# Residue replacements in a minibinder for a Rieske domain protein

The target is a Rieske domain-containing protein from Actinomycetes.

Target sequence: MTTLTLSPVEEAPTTSRAVVRPGMLPTPGTRQWIVACPVSRLVPGRGVAVLLPGSAQAALFLLPNGMIYAVGNLDPYAGAAVISRGLTGDRAGDPTVASPLLKQVFSLRTGVALDDPEVALPTYAVRVQHGTVRLGLPR

Starting binder: GDYALPVEFPPGGMGIEDYPELYKKYAKIREKYQKQLDEAADKDDVEELERLIEKAQKEMREQQ

Predicted complex (target, then binder):
Amino acid sequence: MTTLTLSPVEEAPTTSRAVVRPGMLPTPGTRQWIVACPVSRLVPGRGVAVLLPGSAQAALFLLPNGMIYAVGNLDPYAGAAVISRGLTGDRAGDPTVASPLLKQVFSLRTGVALDDPEVALPTYAVRVQHGTVRLGLPR
Amino acid sequence: GDYALPVEFPPGGMGIEDYPELYKKYAKIREKYQKQLDEAADKDDVEELERLIEKAQKEMREQQ
Repeated sequence: MTTLTLSPVEEAPTTSRAVVRPGMLPTPGTRQWIVACPVSRLVPGRGVAVLLPGSAQAALFLLPNGMIYAVGNLDPYAGAAVISRGLTGDRAGDPTVASPLLKQVFSLRTGVALDDPEVALPTYAVRVQHGTVRLGLPR
Repeated sequence: GDYALPVEFPPGGMGIEDYPELYKKYAKIREKYQKQLDEAADKDDVEELERLIEKAQKEMREQQ
């Protein structure tokens, strides 16, 4: 009996909306999807903090254009889990969040601090199914 | 399957030194509701998910 054979996944820059492409088998590290919350918990322009398995915290953002992003909730500059309370914005089409404490600005797509490219928040892939938000975690 | 749990932090946020202790309390609350949350999520029962999340968040606020 032949089990499922997956095509390799082409590696792309990690984003909170990463896309798995047919054509490359994902080996170790195939994304695990977990339910985060109902979409109704999200308020446009405001973040929601979520506890993940394994002590991680994510910050989910629903933007006015309907896109949902997920990044780490820990502000690496402040040492505080506050990113979900940050102010969302846009810089040249790149969705951003500014920390409420130290005003550092991070891309919601890549997690990278815009003024300090050596610093980044982790990012999580996001999917919506049947009114629930799901996050992709490394396996 | 696995389920994340929305949390509400106190107004000043949660610093790294407070993170392990408050996280332990929140993790116990998450475990208390985990089966019900999983069951509701597996059924795509959004109304039940919202009800359970609200209960869990109320208990979390009591820990703050």

All structures and binding effects here are computed rather than measured, and may be mistaken.

## Tyr19Ser

In which direction does Tyr19Ser push binding relative to the parent, meaning the best design so far?

Prediction: Downward. In the binder's first helix, Tyr19 hydrogen-bonds to the backbone of target Ser55 and rests against target Gln57. Serine is probably too short to do the same, though the variant's placement is uncertain.

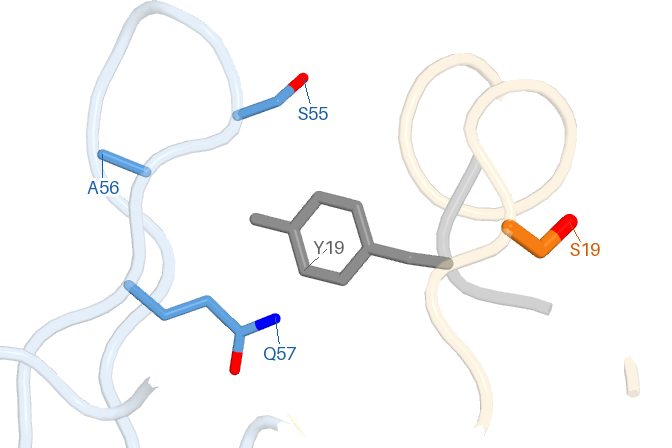
Tyr19Ser beside target Ser55, Ala56 and Gln57, with the old side chain gray, the new one orange and target residues blue. The close-ups each come from a single predicted structure, whose polar contacts are dashed; the text follows the consensus of the predictions, so the two can differ.

## Gln57Glu

Does the Gln57Glu variant still hold onto the target as well as the parent?

Prediction: No, it is expected to hold on less well. The binder's own Gln57, in its second helix, hydrogen-bonds to target Arg41. Glutamate could in principle pair with arginine, but no reliable bound structure emerges, leaving the loss unexplained.

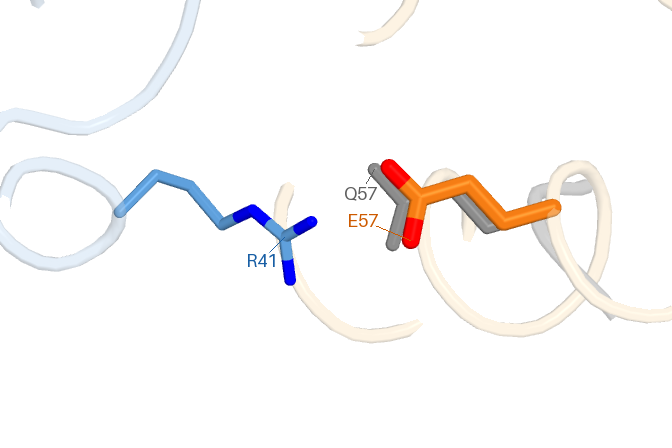
Gln57Glu, overlaid on the parent's pose, near target Arg41.

## Tyr3Val

How does Tyr3Val change affinity for the target?

Prediction: It probably raises it. In the binder's N-terminal loop, Tyr3 lies against target Val35 and Ala36 and hydrogen-bonds to the latter's backbone. Valine keeps only the Val35 contact, but its compact, branched shape may suit an extended chain running beside a target strand. This variant becomes the parent.

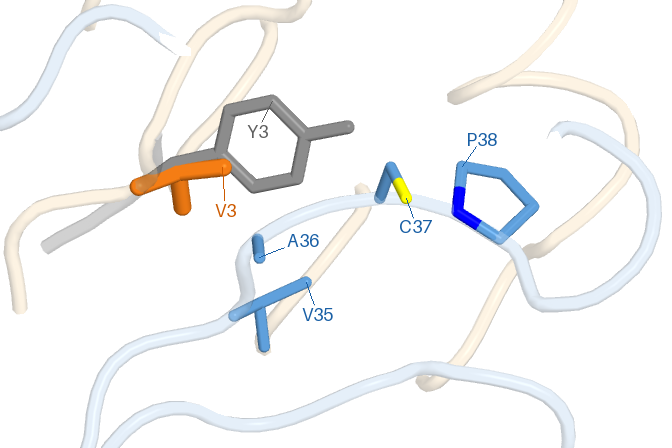
Tyr3Val alongside target Val35 through Pro38.

## Asp2Lys

Imagine a binder differing from the parent only by Asp2Lys. How would its affinity compare?

Prediction: Higher than the parent's. In the parent's loop, Asp2 only grazes target Ile34, Val35 and Pro53, whereas Lys2 forms a backbone hydrogen bond with Val35. Lysine may help indirectly, by settling the main chain. Binder Tyr23 loses contact with target Leu51. Lys2 is carried forward with Val3.

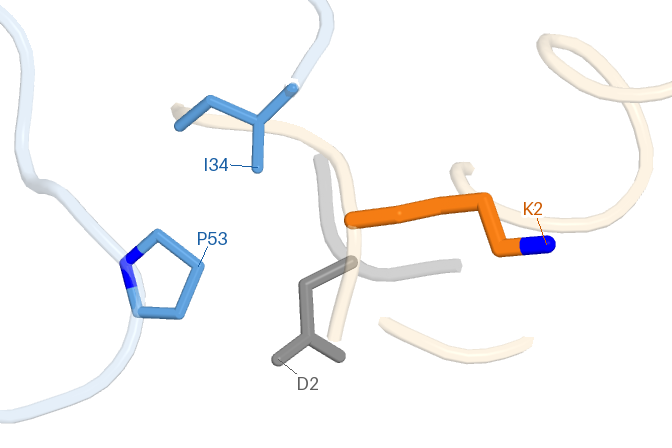
Asp2Lys near target Ile34 and Pro53.

## Val3Phe

If Val3Phe is introduced, does binding go down?

Prediction: Yes, computed binding drops sharply. Valine sits against target Val35, while phenylalanine merely brushes Val35 and Leu51. Binder Arg30 also loses contact with target Pro53, and binder Glu50 its salt bridge to target Arg41. As with tyrosine, a bulky ring seems to fit less well here.

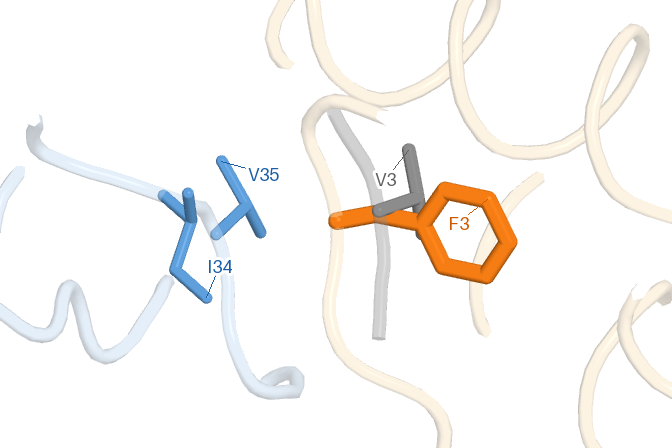
Val3Phe beside target Ile34 and Val35.

## Glu50Lys

In which direction does Glu50Lys push binding?

Prediction: Steeply downward. From the binder's second helix, Glu50 touches target Pro38, hydrogen-bonds to Ser40 and forms a salt bridge with Arg41. Lysine retains only the proline contact, and its positive charge probably repels the arginine.

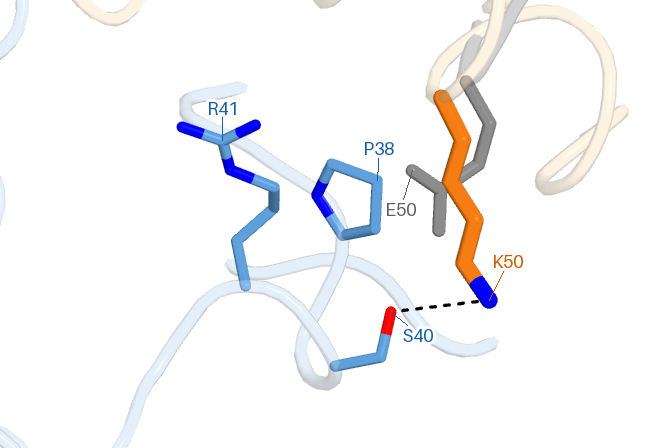
Glu50Lys with target Pro38, Ser40 and Arg41.

## Tyr23Asn

Does the Tyr23Asn variant still hold onto the target as well as before?

Prediction: Yes, about as well in the model. Both residues hydrogen-bond from the binder's first helix to the backbone of target Ser55, and asparagine adds a bond to target Gln57. A smaller polar group apparently suffices, but the parent keeps tyrosine.

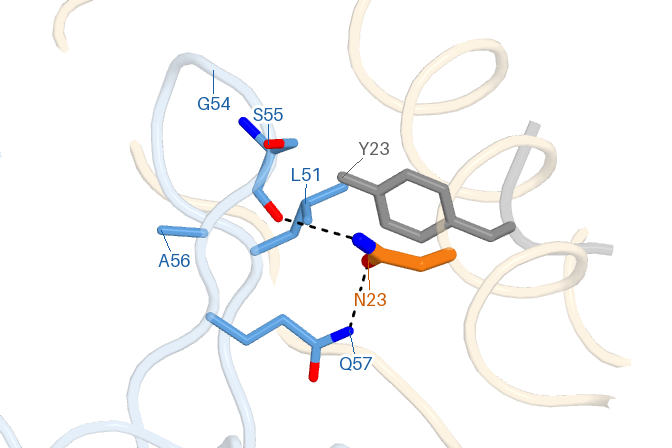
Tyr23Asn near target Leu51, Ser55 and Gln57.

## Leu5Ile

How does Leu5Ile change affinity?

Prediction: It probably lowers it greatly. Either loop residue makes a backbone hydrogen bond with target Leu51, so the local contacts do not explain the drop. Binder Glu50 loses its salt bridge to target Arg41, hinting that branching nearer the backbone shifts how the binder sits.

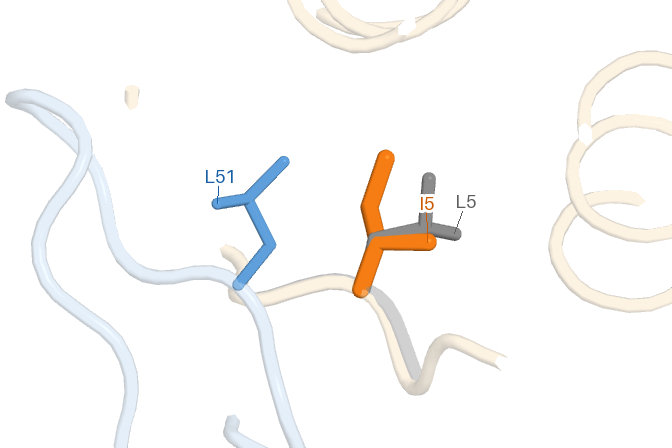
Leu5Ile beside target Leu51.

## Lys2Leu and Val3Tyr

Imagine the parent with both Lys2Leu and Val3Tyr. How would its affinity compare?

Prediction: Much lower. Binder Leu2 meets target Pro53 but loses the backbone bond to Val35, while binder Tyr3 touches target Val35 and Ala36. Binder Ala4 and Arg30 part from target Leu52 and Pro53, respectively. Tyrosine fared worse than valine earlier, but each replacement's share here is unknown.

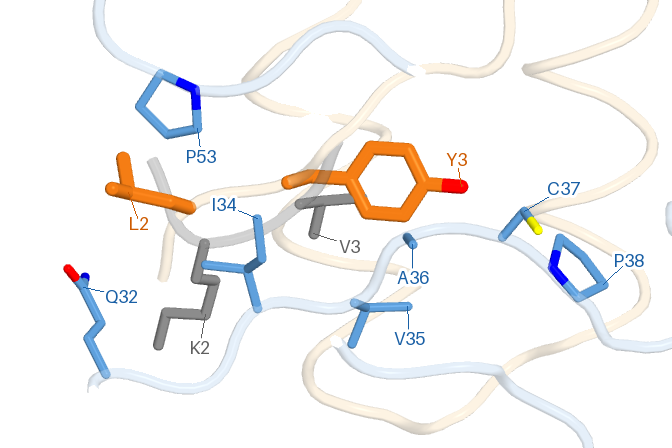
Lys2Leu and Val3Tyr near target Ile34, Val35, Ala36 and Pro53.

## Gln57Asp

If the binder receives Gln57Asp, does binding go down?

Prediction: Yes, a large drop is expected. Aspartate is shorter than the glutamine that reaches target Arg41, and the variant cannot be placed with confidence. Since both acids fare worse, the neutral amide may matter as well as reach.

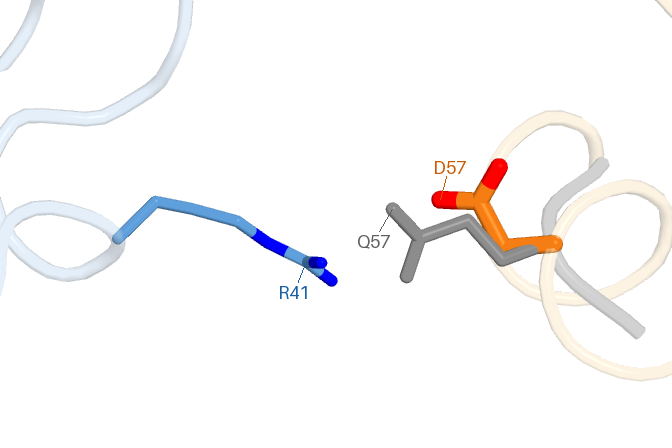
Gln57Asp, overlaid on the parent's pose, near target Arg41.

## Gly15Val and Glu17Phe

In which direction do Gly15Val and Glu17Phe together push binding?

Prediction: Downward. The binder's loop glycine skims target Ala81, whereas valine finds no lasting partner. In the first helix, Phe17 gains a contact with target Leu101 that glutamate lacks. Lost glycine flexibility might outweigh that gain, but neither replacement is tested alone.

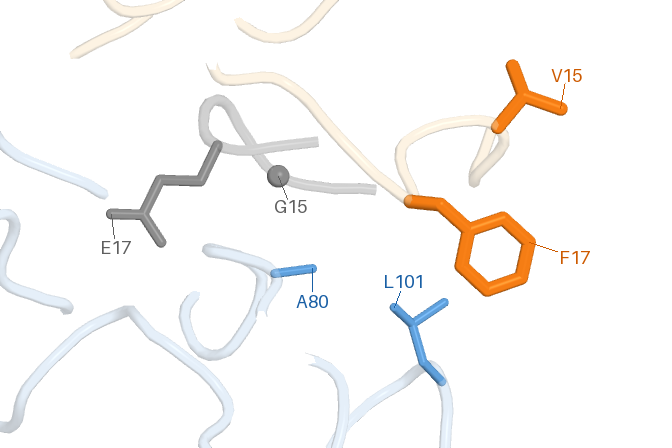
Gly15Val and Glu17Phe near target Ala80 and Leu101, with the parent overlaid on the variant's pose.

## Met14Arg

Does the Met14Arg variant hold on as well as the parent?

Prediction: No, its modelled hold is weaker. This loop methionine only grazes target Ala81. Arginine passes near target Val82, Arg85 and Leu101, among others, without engaging firmly. Its charge may be unwelcome beside nonpolar groups and another arginine.

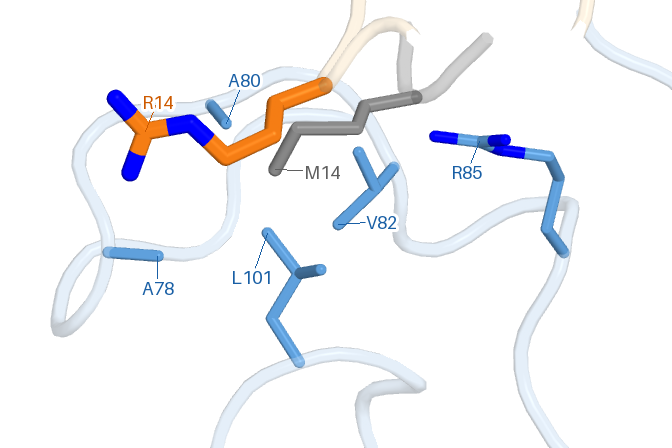
Met14Arg among target Ala78, Ala80, Val82, Arg85 and Leu101.

## Arg30Ala and Glu50Leu

How do Arg30Ala and Glu50Leu change affinity?

Prediction: They probably lower it substantially. In the binder's first helix, alanine gives up Arg30's contacts with target Leu51 and Pro53. Binder Leu50 touches target Pro38 and Arg41 but cannot supply glutamate's hydrogen bond or salt bridge. Either loss could contribute.

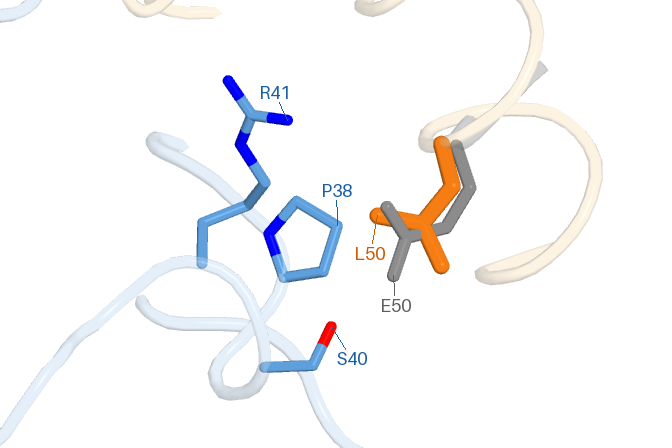
Glu50Leu with target Pro38, Ser40 and Arg41.

## Ala4Ile

Imagine a binder differing from the parent only by Ala4Ile. How would its affinity compare?

Prediction: Far lower. The binder's loop residue Ala4 makes a backbone hydrogen bond with target Val35 and nestles among Ala36, Val50 and Leu52. Isoleucine plausibly overfills that space, although no dependable bound structure confirms it.

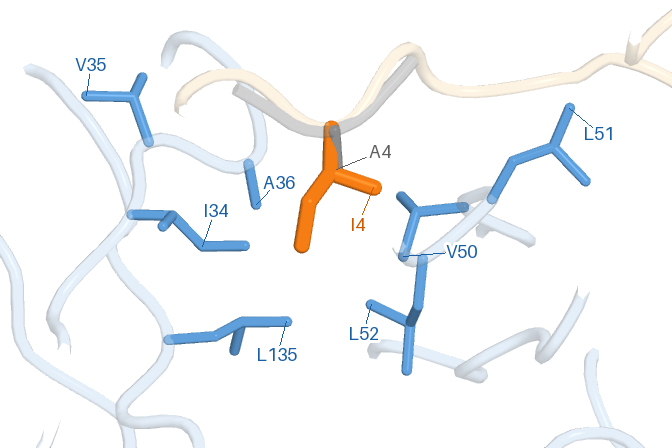
Ala4Ile amid target Val35, Ala36, Val50 and Leu52.

## Leu37Phe and Met60Ile

If Leu37Phe and Met60Ile are introduced, does binding go down?

Prediction: No, computed binding rises greatly. These positions, one in each binder helix, make no steady target contact before or after. Elsewhere, binder Ile16 gains contact with target Leu101, binder Tyr19 meets target Arg85, and binder Tyr23 hydrogen-bonds to target Ala81's backbone. Binder Val7 and Ala41 lose contact with target Leu51 and Val35, respectively. Repacking within the binder may reposition its first helix, though neither replacement can be credited alone. Both join the parent.

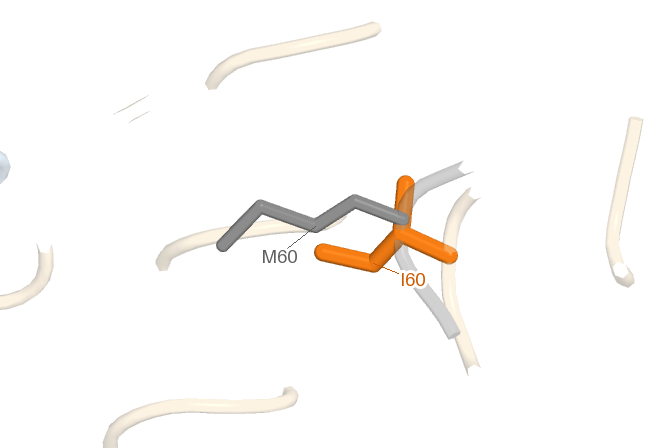
Met60Ile, with no target residue close enough to draw.

## Lys2Met and Val46Ser

In which direction do Lys2Met and Val46Ser push binding?

Prediction: Strongly downward. Binder Met2 keeps the backbone bond to target Val35 and adds contact with Pro53. In the binder's second helix, Val46 fits against target Pro38 and Gly131, which serine scarcely reaches. Binder Ala4, Phe9 and Arg30 also lose contacts. Poorer nonpolar packing is a plausible cause, but the replacements' effects cannot be separated.

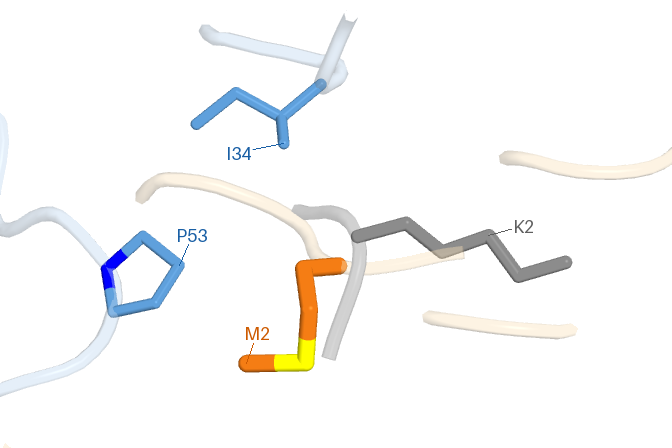
Lys2Met near target Ile34 and Pro53.

## What this target wants from a binder

The best design carries Asp2Lys, Tyr3Val, Leu37Phe and Met60Ile, and is predicted to bind far better than the starting binder.

Final sequence: GKVALPVEFPPGGMGIEDYPELYKKYAKIREKYQKQFDEAADKDDVEELERLIEKAQKEIREQQ

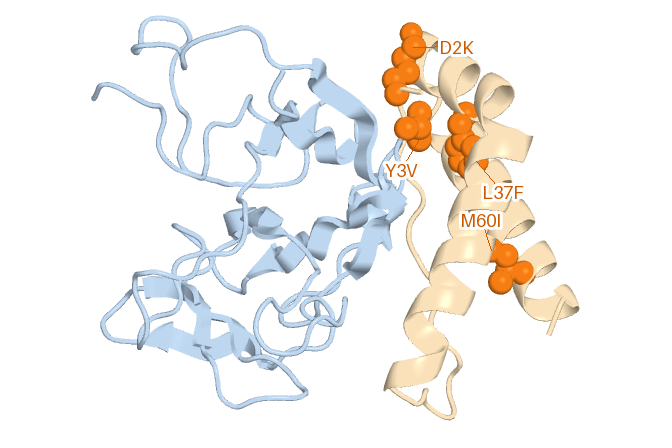
The final complex, with the target pale blue, the binder pale orange and side chains that differ from the start as orange spheres.

The predictions favor an extended N-terminal loop whose backbone pairs with target Val35, Ala49 and Leu51. Along it, they prefer lysine at binder position 2, compact valine at 3, small alanine at 4 and leucine at 5.

Around target Pro38, Ser40 and Arg41, they favor the binder's acidic Glu50 and neutral Gln57, and possibly nonpolar Val46. On the first helix they prefer tyrosine to serine at 19, while 23 tolerates asparagine in an earlier parent. Hydrophobic Phe37 and Ile60 are favored together, apparently acting indirectly.

The predictions argue against aromatic rings at binder position 3, extra bulk at 4, isoleucine at 5, positive charge at 14 or 50, and acids at 57.